# Designing a minibinder for an archaeal HEPN domain-containing protein

Target sequence: MDRVDYHLAEADERLETARILLDHKRPKDAIGRAYYAMYHAARAILLTRDISPRTHKGLIQKFGEVFVKTELVSKKYSVLLSKAESLREMADYDVIHKFTMEEAEVIVSDADKFIEKIEKILEKEG

Starting binder: MSEKIKEIIQELEKFEKEDLPNKSVGELAKILSELISKALQEVLSEEFWDDDDDDDDEDYDFDEVAKLFKLIIKLHKKLVKKEKQ

Folding the sequences together gives this model.
């Protein structure tokens, strides 16, 4: 399995795990897995451009530079990615805000939309 | 939709300037948590994320959403630091 296919498979697996966690009423854990699903999809498409960022912030920045600034994707996809990373960080320290099931469901839906877009781009290029 | 997001940004800026230096961590957590819920509720509006496909002339609204969540995570981090002290 090449590195692009590996990350796409990881993205799908994380998304499925997020759905399972929602089914078990675990919203903060579902948010974390939803973000990592998006992370892996973003890594997959950046790898097709020979870009392999070392940090989460670097990955989000490079995604914006390569795909949003060049108008290959709408800015909403960069916003979905950065929003999810921020929410994952807050979910990891839930003393301040406790996420609801409704809130987690939106983030999982965002991840689904993001991954779907990435796969569509890769399908057209491949 | 954009006006409601701008309104929440203004509330977060007020929180940073007026509440953060003058209130306890417990009070701050309650206020910030309510603002986070309000922000997420506004983004739940399905018409905001309608992306049937293709180009999107709504970059302006996405700039405000990006600003919103950058401010939220900034304030969350500040409050986490206060809570640990």
């Amino acid at each position: 399995m090449d590195r692009v296919d590996y990350h796409l498979a990881e993205a799908d697996e994380r998304l499925e795990t997020a759905r399972i966690l929602l089914d078990h009423k675990r919203p903060k854990d579902a948010i974390g897995r939803a973000y990592y699903a998006m992370y892996h999809a973003a890594r997959a498409i950046l790898l097709t451009r020979d870009i392999s960022p070392r940090t989460h912030k670097g990955l989000i920045q490079k995604f914006g530079e390569v795909f949003v600034k060049t108008e290959l994707v709408s800015k909403k996809y960069s916003v979905l990615l950065s929003k999810a990373e921020s929410l994952r960080e807050m979910a990891d320290y839930d003393v301040i805000h406790k996420f609801t099931m409704e809130e987690a469901e939106v983030i999982v839906s965002d991840a689904d939309k993001f991954i779907e877009k990435i796969e569509k781009i890769l399908e057209k290029e491949g | 939709m954009s006006e409601k997001i701008k309104e929440i940004i203004q509330e977060l800026e007020k929180f940073e300037k007026e509440d953060l230096p003058n209130k306890s961590v417990g009070e701050l957590a309650k206020i910030l948590s309510e603002l986070i819920s309000k922000a997420l509720q506004e983004v739940l509006s399905e018409e905001f994320w309608d992306d049937d496909d293709d180009d999107d002339d709504e970059d302006y609204d996405f700039d405000e959403v990006a600003k919103l969540f950058k401010l939220i995570i900034k304030l969350h981090k500040k409050l986490v630091k206060k809570e640990k002290q």

All structures here are computed, so every effect on binding is a prediction rather than a measurement.

## Around target His97 and Tyr93

With Ile36→Asn, Lys77→Leu and Glu83→Tyr in the binder, is binding tightened or loosened?

Result: Greatly loosened, the prediction suggests, and no reliable complex emerges. In the starting design, Ile36 on helix 2 rests against target His97, while on helix 3 Lys77 forms a salt bridge with target Glu89 and Glu83 hydrogen-bonds to target Tyr93. Changing any of these could be responsible.

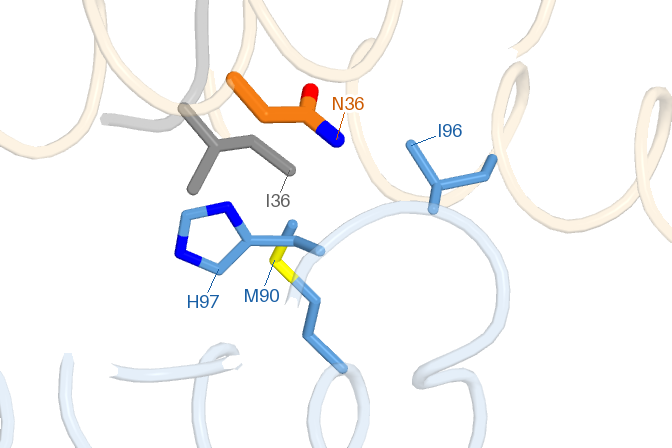
Ile36→Asn beside target Met90, Ile96 and His97, with the old side chain gray, the new one orange and target residues blue. Only one of the repeated predictions is pictured each time, with dashes for its possible hydrogen bonds; the description keeps to bonds found in a majority of the models.

How should Leu40→Met, Asp59→Glu and Leu79→Met rank against the current lead, still the starting design?

Result: About level in predicted binding, so the lead stays. On helix 2, Met40 keeps target Leu87 and Glu103 but misses Phe99. On helix 3, Met79 still meets target Ile96, and position 59 makes no lasting contact. These conservative exchanges seem tolerated.

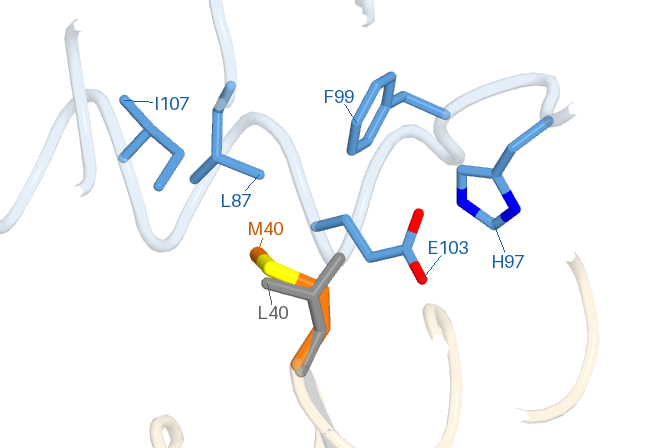
Leu40→Met near target Leu87, Phe99 and Glu103.

Do Asp56→Ser, Val80→Met and Lys84→Arg, all on helix 3, impair binding?

Result: Yes, predicted binding is impaired. Met80 adds target Ile96 to its Tyr93 contact, but Arg84 only grazes the Tyr93 that lysine lay against. Position 56 stays off the interface. Poorer packing on the aromatic ring may outweigh the gain.

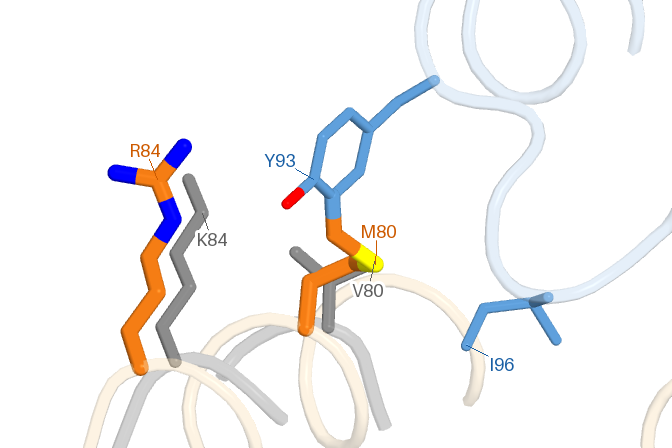
Val80→Met and Lys84→Arg with target Tyr93 and Ile96.

## Between target Leu87 and Ile96

Should we expect Ala29→Ile, Leu40→Ile and Glu64→Leu to boost binding?

Result: Yes, a boost is predicted, and this becomes the current lead. On helix 2, the larger Ile29 packs against target Ile96, which alanine scarcely reached, plausibly burying more nonpolar surface. Ile40 retains target Leu87, Phe99 and Glu103, while Leu64 on helix 3 has no steady partner. Binder Ile36 also gains target Met90, and binder Ser37 hydrogen-bonds to target Glu103.

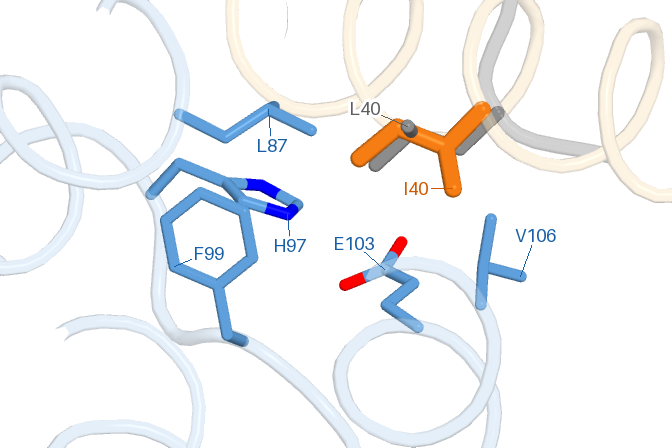
Leu40→Ile among target Leu87, Phe99, Glu103 and Val106.

Do Ser2→His, Asp59→Leu and Ile73→Val tighten or loosen binding?

Result: They loosen it, going by the prediction. Positions 2 (helix 1) and 59 lie off the interface, which casts suspicion on Val73 in helix 3. One carbon shorter, it keeps target Ser86 but loses Glu89. Binder Ile36 also loses target Met90.

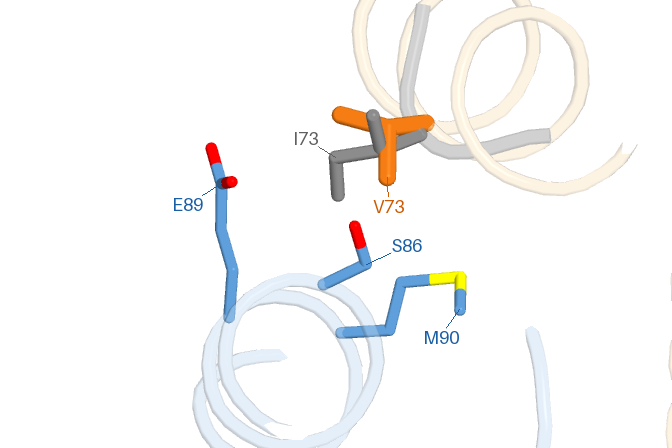
Ile73→Val facing target Ser86, Glu89 and Met90.

Where does a candidate with Ile40→Leu, Ile72→Met and Val80→Glu rank?

Result: Far below the current lead in predicted binding. Leu40 trades target Leu87 and Phe99 for His97, and binder Ser33 loses its hydrogen bonds to that histidine. On helix 3, Met72 still touches target Met90, but Glu80 loses target Ile96. A charge probably suits this nonpolar patch poorly.

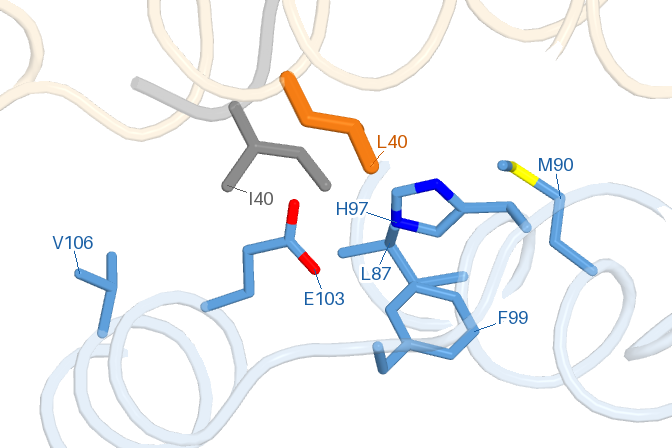
Ile40→Leu near target Leu87, His97, Phe99 and Glu103.

## Target Lys75, Lys76 and the helix 2 contacts

Do Leu44→Ala, Tyr60→Glu and Phe62→Tyr impair binding?

Result: No, they improve predicted binding and give a new lead. Ala44 on helix 2 still touches target Val106. On helix 3, Tyr62 lies against target Lys75 and Lys76 as phenylalanine did, and position 60 has no stable contact. These unchanged partners leave the gain unexplained.

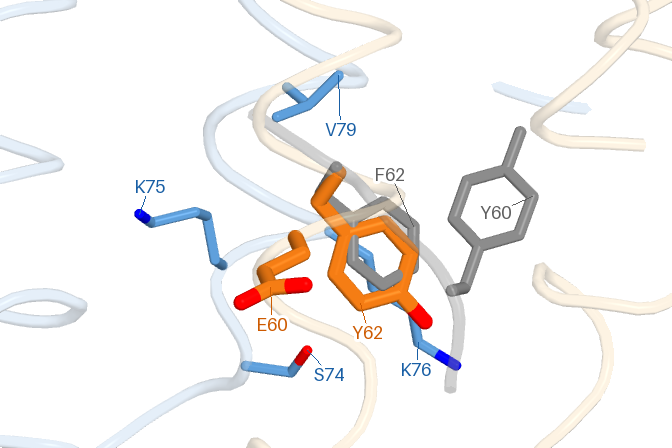
Phe62→Tyr and Tyr60→Glu with target Lys75, Lys76 and Val79.

Is a boost likely from Ile36→Lys, Val43→Ile and Glu46→His?

Result: No, expect a steep decline, with no dependable pose predicted. In the current lead, Val43 on helix 2 only brushes target Lys83, and loop residue Glu46 has no steady partner. Ile36 sits against target His97, so burying a charge there is the likeliest problem.

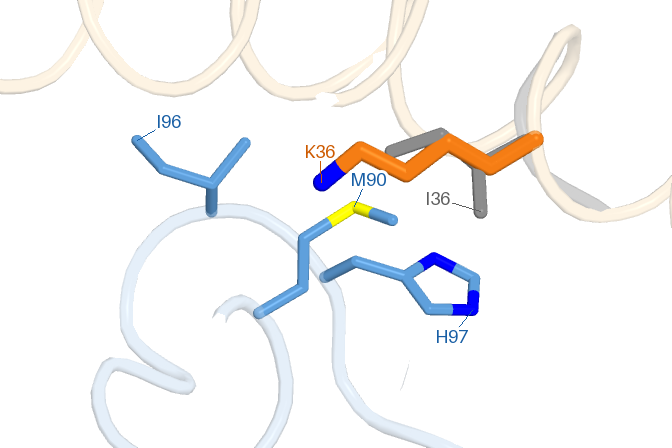
Ile36→Lys, laid onto the earlier design's pose, with target Met90, Ile96 and His97.

With Lys30→Glu, Ile40→Leu and Tyr62→Phe, is binding tightened or loosened?

Result: Seemingly neither in the prediction, so the lead stands. Position 30 on helix 2 stays out of contact, and Phe62 keeps target Lys75 and Lys76. Leu40 here holds target Leu87, Phe99 and Glu103, so leucine alone is unlikely to explain the large drop seen alongside Met72 and Glu80.

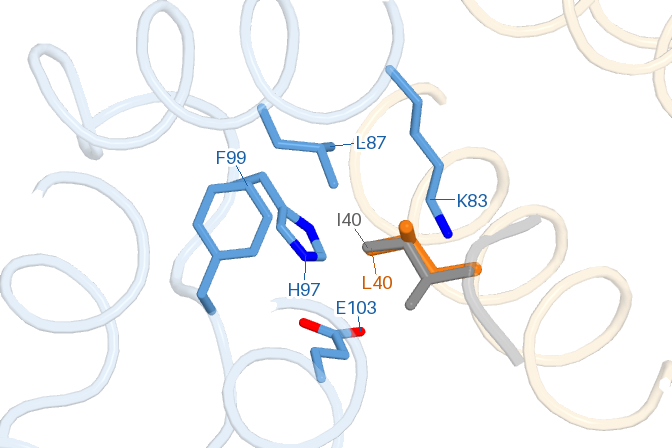
Ile40→Leu with target Leu87, Phe99 and Glu103.

How should Ile36→Gln, His76→Val and Leu79→Phe be ranked?

Result: Far below the current lead for modelled binding. Gln36 touches target Met90 and His97, but its polar amide may be costly to bury. On helix 3, Val76 exchanges target Met90 for Tyr93, and Phe79 largely slips off target Ile96. Binder Glu83 also loses its hydrogen bond to target Tyr93.

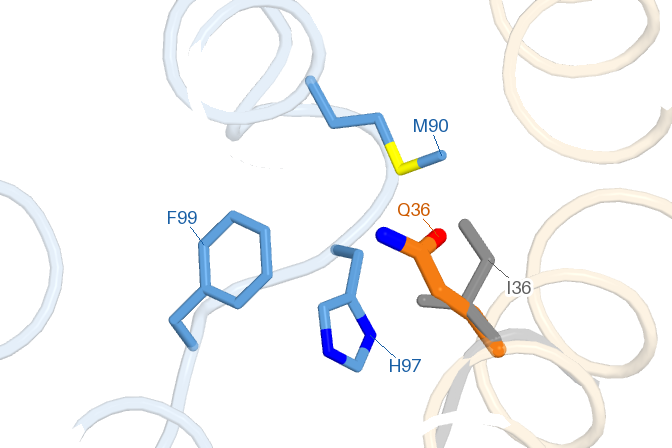
Ile36→Gln near target Met90, His97 and Phe99.

## The binder's loop and helix 3

Do Lys14→Asp, Asp51→Thr and Ile72→Leu impair binding?

Result: No, predicted binding improves, and this candidate takes the lead. In the loop, Thr51 makes a backbone hydrogen bond with target Lys76, which aspartate only skimmed, and binder Asp50 gains a salt bridge with target Lys113. Leu72 eases away from target Met90, and position 14 on helix 1 remains off the interface. A better-seated loop may be the reason.

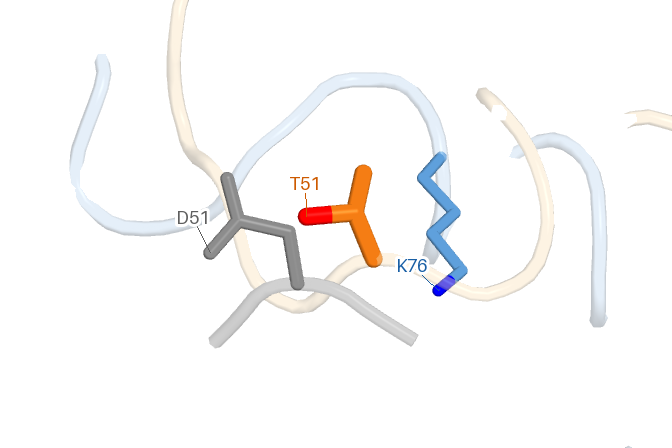
Asp51→Thr beside target Lys76.

Should we expect a boost from Ala66→Val, Ile73→Val and His76→Thr on helix 3?

Result: No, a decline is predicted. Val66 keeps target Val79, Val73 keeps target Ser86, Glu89 and Met90, and Thr76 adds target Tyr93. The smaller side chains at 73 and 76 may fill their spaces less well, and the salt bridge from binder Asp50 disappears.

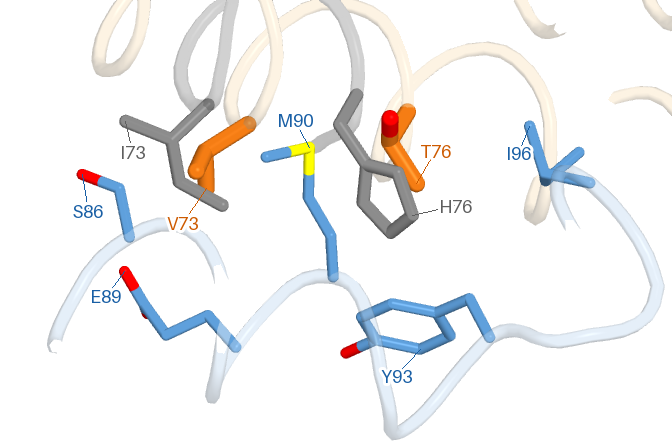
Ile73→Val and His76→Thr with target Ser86, Met90, Tyr93 and Ile96.

Do Ile40→Met, Val65→Leu and His76→Met tighten or loosen binding?

Result: They loosen it sharply, by the look of the model. Met40 loses target Val106, Leu65 on helix 3 hardly reaches the target Val79 that valine packed against, and Met76 adds target Tyr93. Binder Trp49 loses its backbone hydrogen bond to target Lys76. Met40 seemed tolerated earlier, making the other substitutions likelier causes.

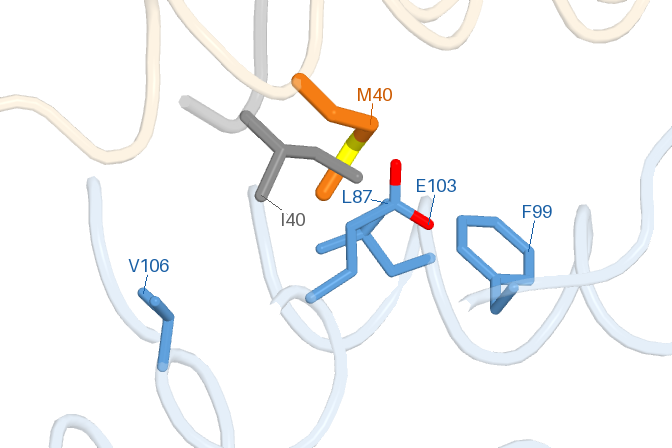
Ile40→Met among target Leu87, Phe99, Glu103 and Val106.

Where do Trp49→Asn, Phe69→Gln and His76→Val place a candidate?

Result: Far below the current lead in predicted binding, without a credible pose. In the lead, loop residue Trp49 covers target Lys76, Val79 and Leu80, Phe69 on helix 3 lies across target Lys83 and Leu87, and His76 meets target Met90 and Ile96. Removing these rings probably sacrifices too much buried surface.

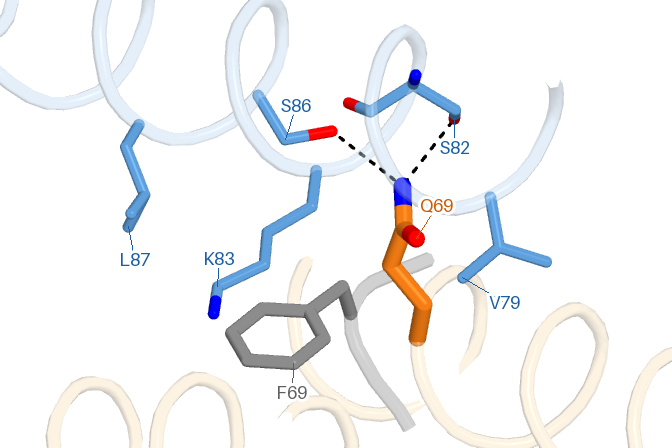
Phe69→Gln near target Lys83, Ser86 and Leu87.

Do Ala66→Asp, Ile73→Thr and His76→Phe impair binding?

Result: Yes, the modelled binding is weaker. Asp66 swaps packing against target Val79 for a hydrogen bond to Ser82. Thr73 hydrogen-bonds to target Ser86 but gives up Glu89 and Met90, while Phe76 adds target Tyr93. The new hydrogen bonds, which compete with water, may not repay the lost packing.

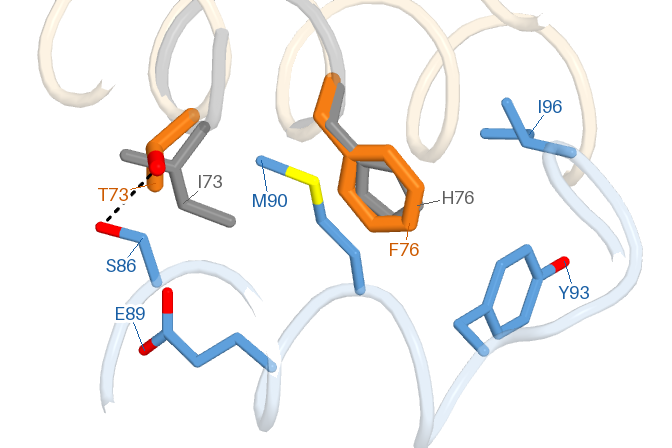
His76→Phe and Ile73→Thr with target Ser86, Met90, Tyr93 and Ile96.

## The target loop from Tyr93 to Phe99

Are Ile29→Ser, His76→Glu and Glu83→Phe likely to boost binding?

Result: No, a large decline is predicted, and the pose shifts. Ser29 retains little contact with target Ile96. Glu76 leaves target Met90 and hydrogen-bonds to the Ile96 backbone, while Phe83 meets Ile96 but cannot keep the hydrogen bond to target Tyr93. Polar side chains seem a poor way to enclose Ile96.

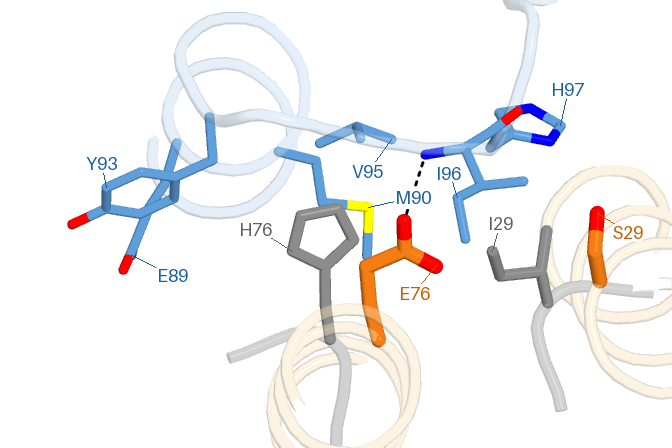
His76→Glu and Ile29→Ser around target Met90, Val95 and Ile96.

With Ser33→His, Val43→Trp and Leu72→Met, does binding tighten or loosen?

Result: It is predicted to loosen greatly. His33 on helix 2 still hydrogen-bonds to target His97 but loses serine's backbone bond. Trp43 reaches target Val79, Leu80, Lys83 and Asp110, and Met72 packs against target Met90. Binder Trp49 loses target Val79 and its bond to Lys76, suggesting that added bulk displaces existing contacts.

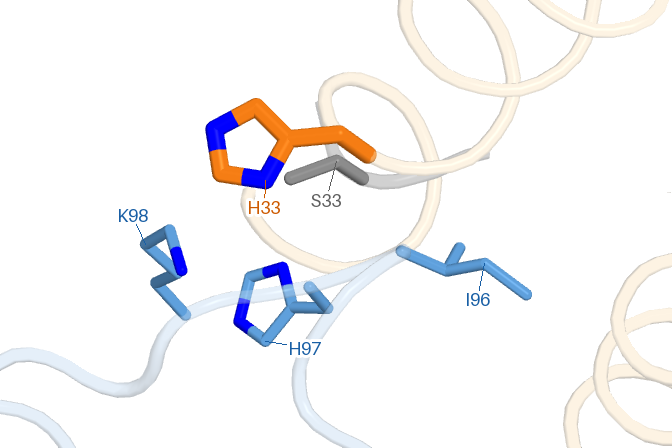
Ser33→His beside target Ile96, His97 and Lys98.

## Along the target helix from Lys75 to Met90

How should Ile40→Ala, Phe69→Trp and Lys84→Tyr be ranked?

Result: Below the current lead in expected binding. Trp69 extends to target Met90 and Tyr84 to target Val95, but Ala40 keeps only target Glu103, abandoning Leu87, Phe99 and Val106. The larger rings apparently cannot compensate for the gap this probably leaves.

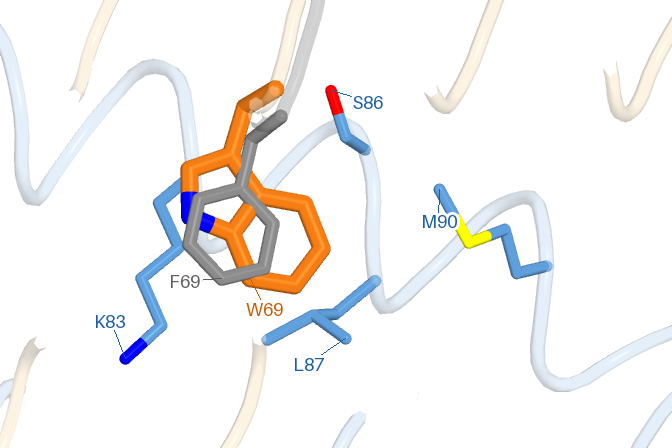
Phe69→Trp with target Lys83, Leu87 and Met90.

Do Ile29→Ala, Tyr62→His and Asp63→Tyr impair binding?

Result: Yes, impairment is predicted. Ala29 still touches target Ile96, with less surface to offer, and His62 keeps target Lys75 and Lys76. Tyr63 on helix 3 forfeits aspartate's salt bridge with target Lys75, a plausible contributor.

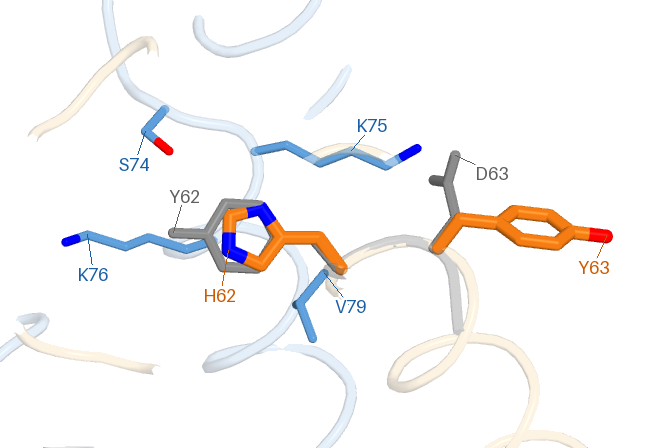
Tyr62→His and Asp63→Tyr near target Lys75, Lys76 and Val79.

## The whole interface

The best design carries Lys14→Asp, Ala29→Ile, Leu40→Ile, Leu44→Ala, Asp51→Thr, Tyr60→Glu, Phe62→Tyr, Glu64→Leu and Ile72→Leu. It is predicted to bind far better than the starting design, with a confidently modelled interface.

Final binder: MSEKIKEIIQELEDFEKEDLPNKSVGELIKILSELISKAIQEVASEEFWDTDDDDDDEDEDYDLVAKLFKLLIKLHKKLVKKEKQ

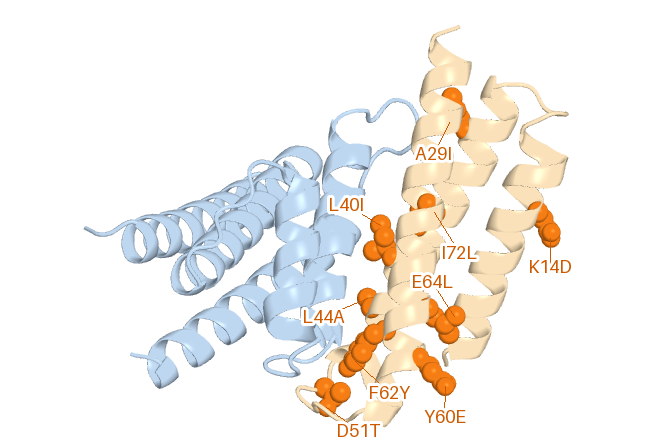
The final complex, with the target pale blue, the binder pale orange and side chains that differ from the start as orange spheres.

Because substitutions come in groups, individual preferences remain inferences. On binder helix 2, the predictions favor Ile29 against target Ile96, a small hydrogen-bonding Ser33 at target His97, and nonpolar Ile36 between target Met90 and His97. Position 40 wants a sizeable aliphatic side chain for target Leu87, Phe99 and Val106.

In the binder's loop, they favor Trp49 over target Val79 and Leu80, with Thr51 at target Lys76. On helix 3, they favor an aromatic residue at 62, Phe69 against target Lys83 and Leu87, Ile73 beside target Ser86 and Met90, and His76 between target Met90 and Ile96. Polar partners complete the surface: binder Asp50, Asp63, Lys77 and Glu83 meet target Lys113, Lys75, Glu89 and Tyr93, respectively.

The predictions argue against polar or charged residues at binder positions 36 and 80, shrinking 40 or 73, and adding bulk at 33 and 43. Every candidate that replaces binder His76 is predicted to bind less well, even when it reaches additional target residues.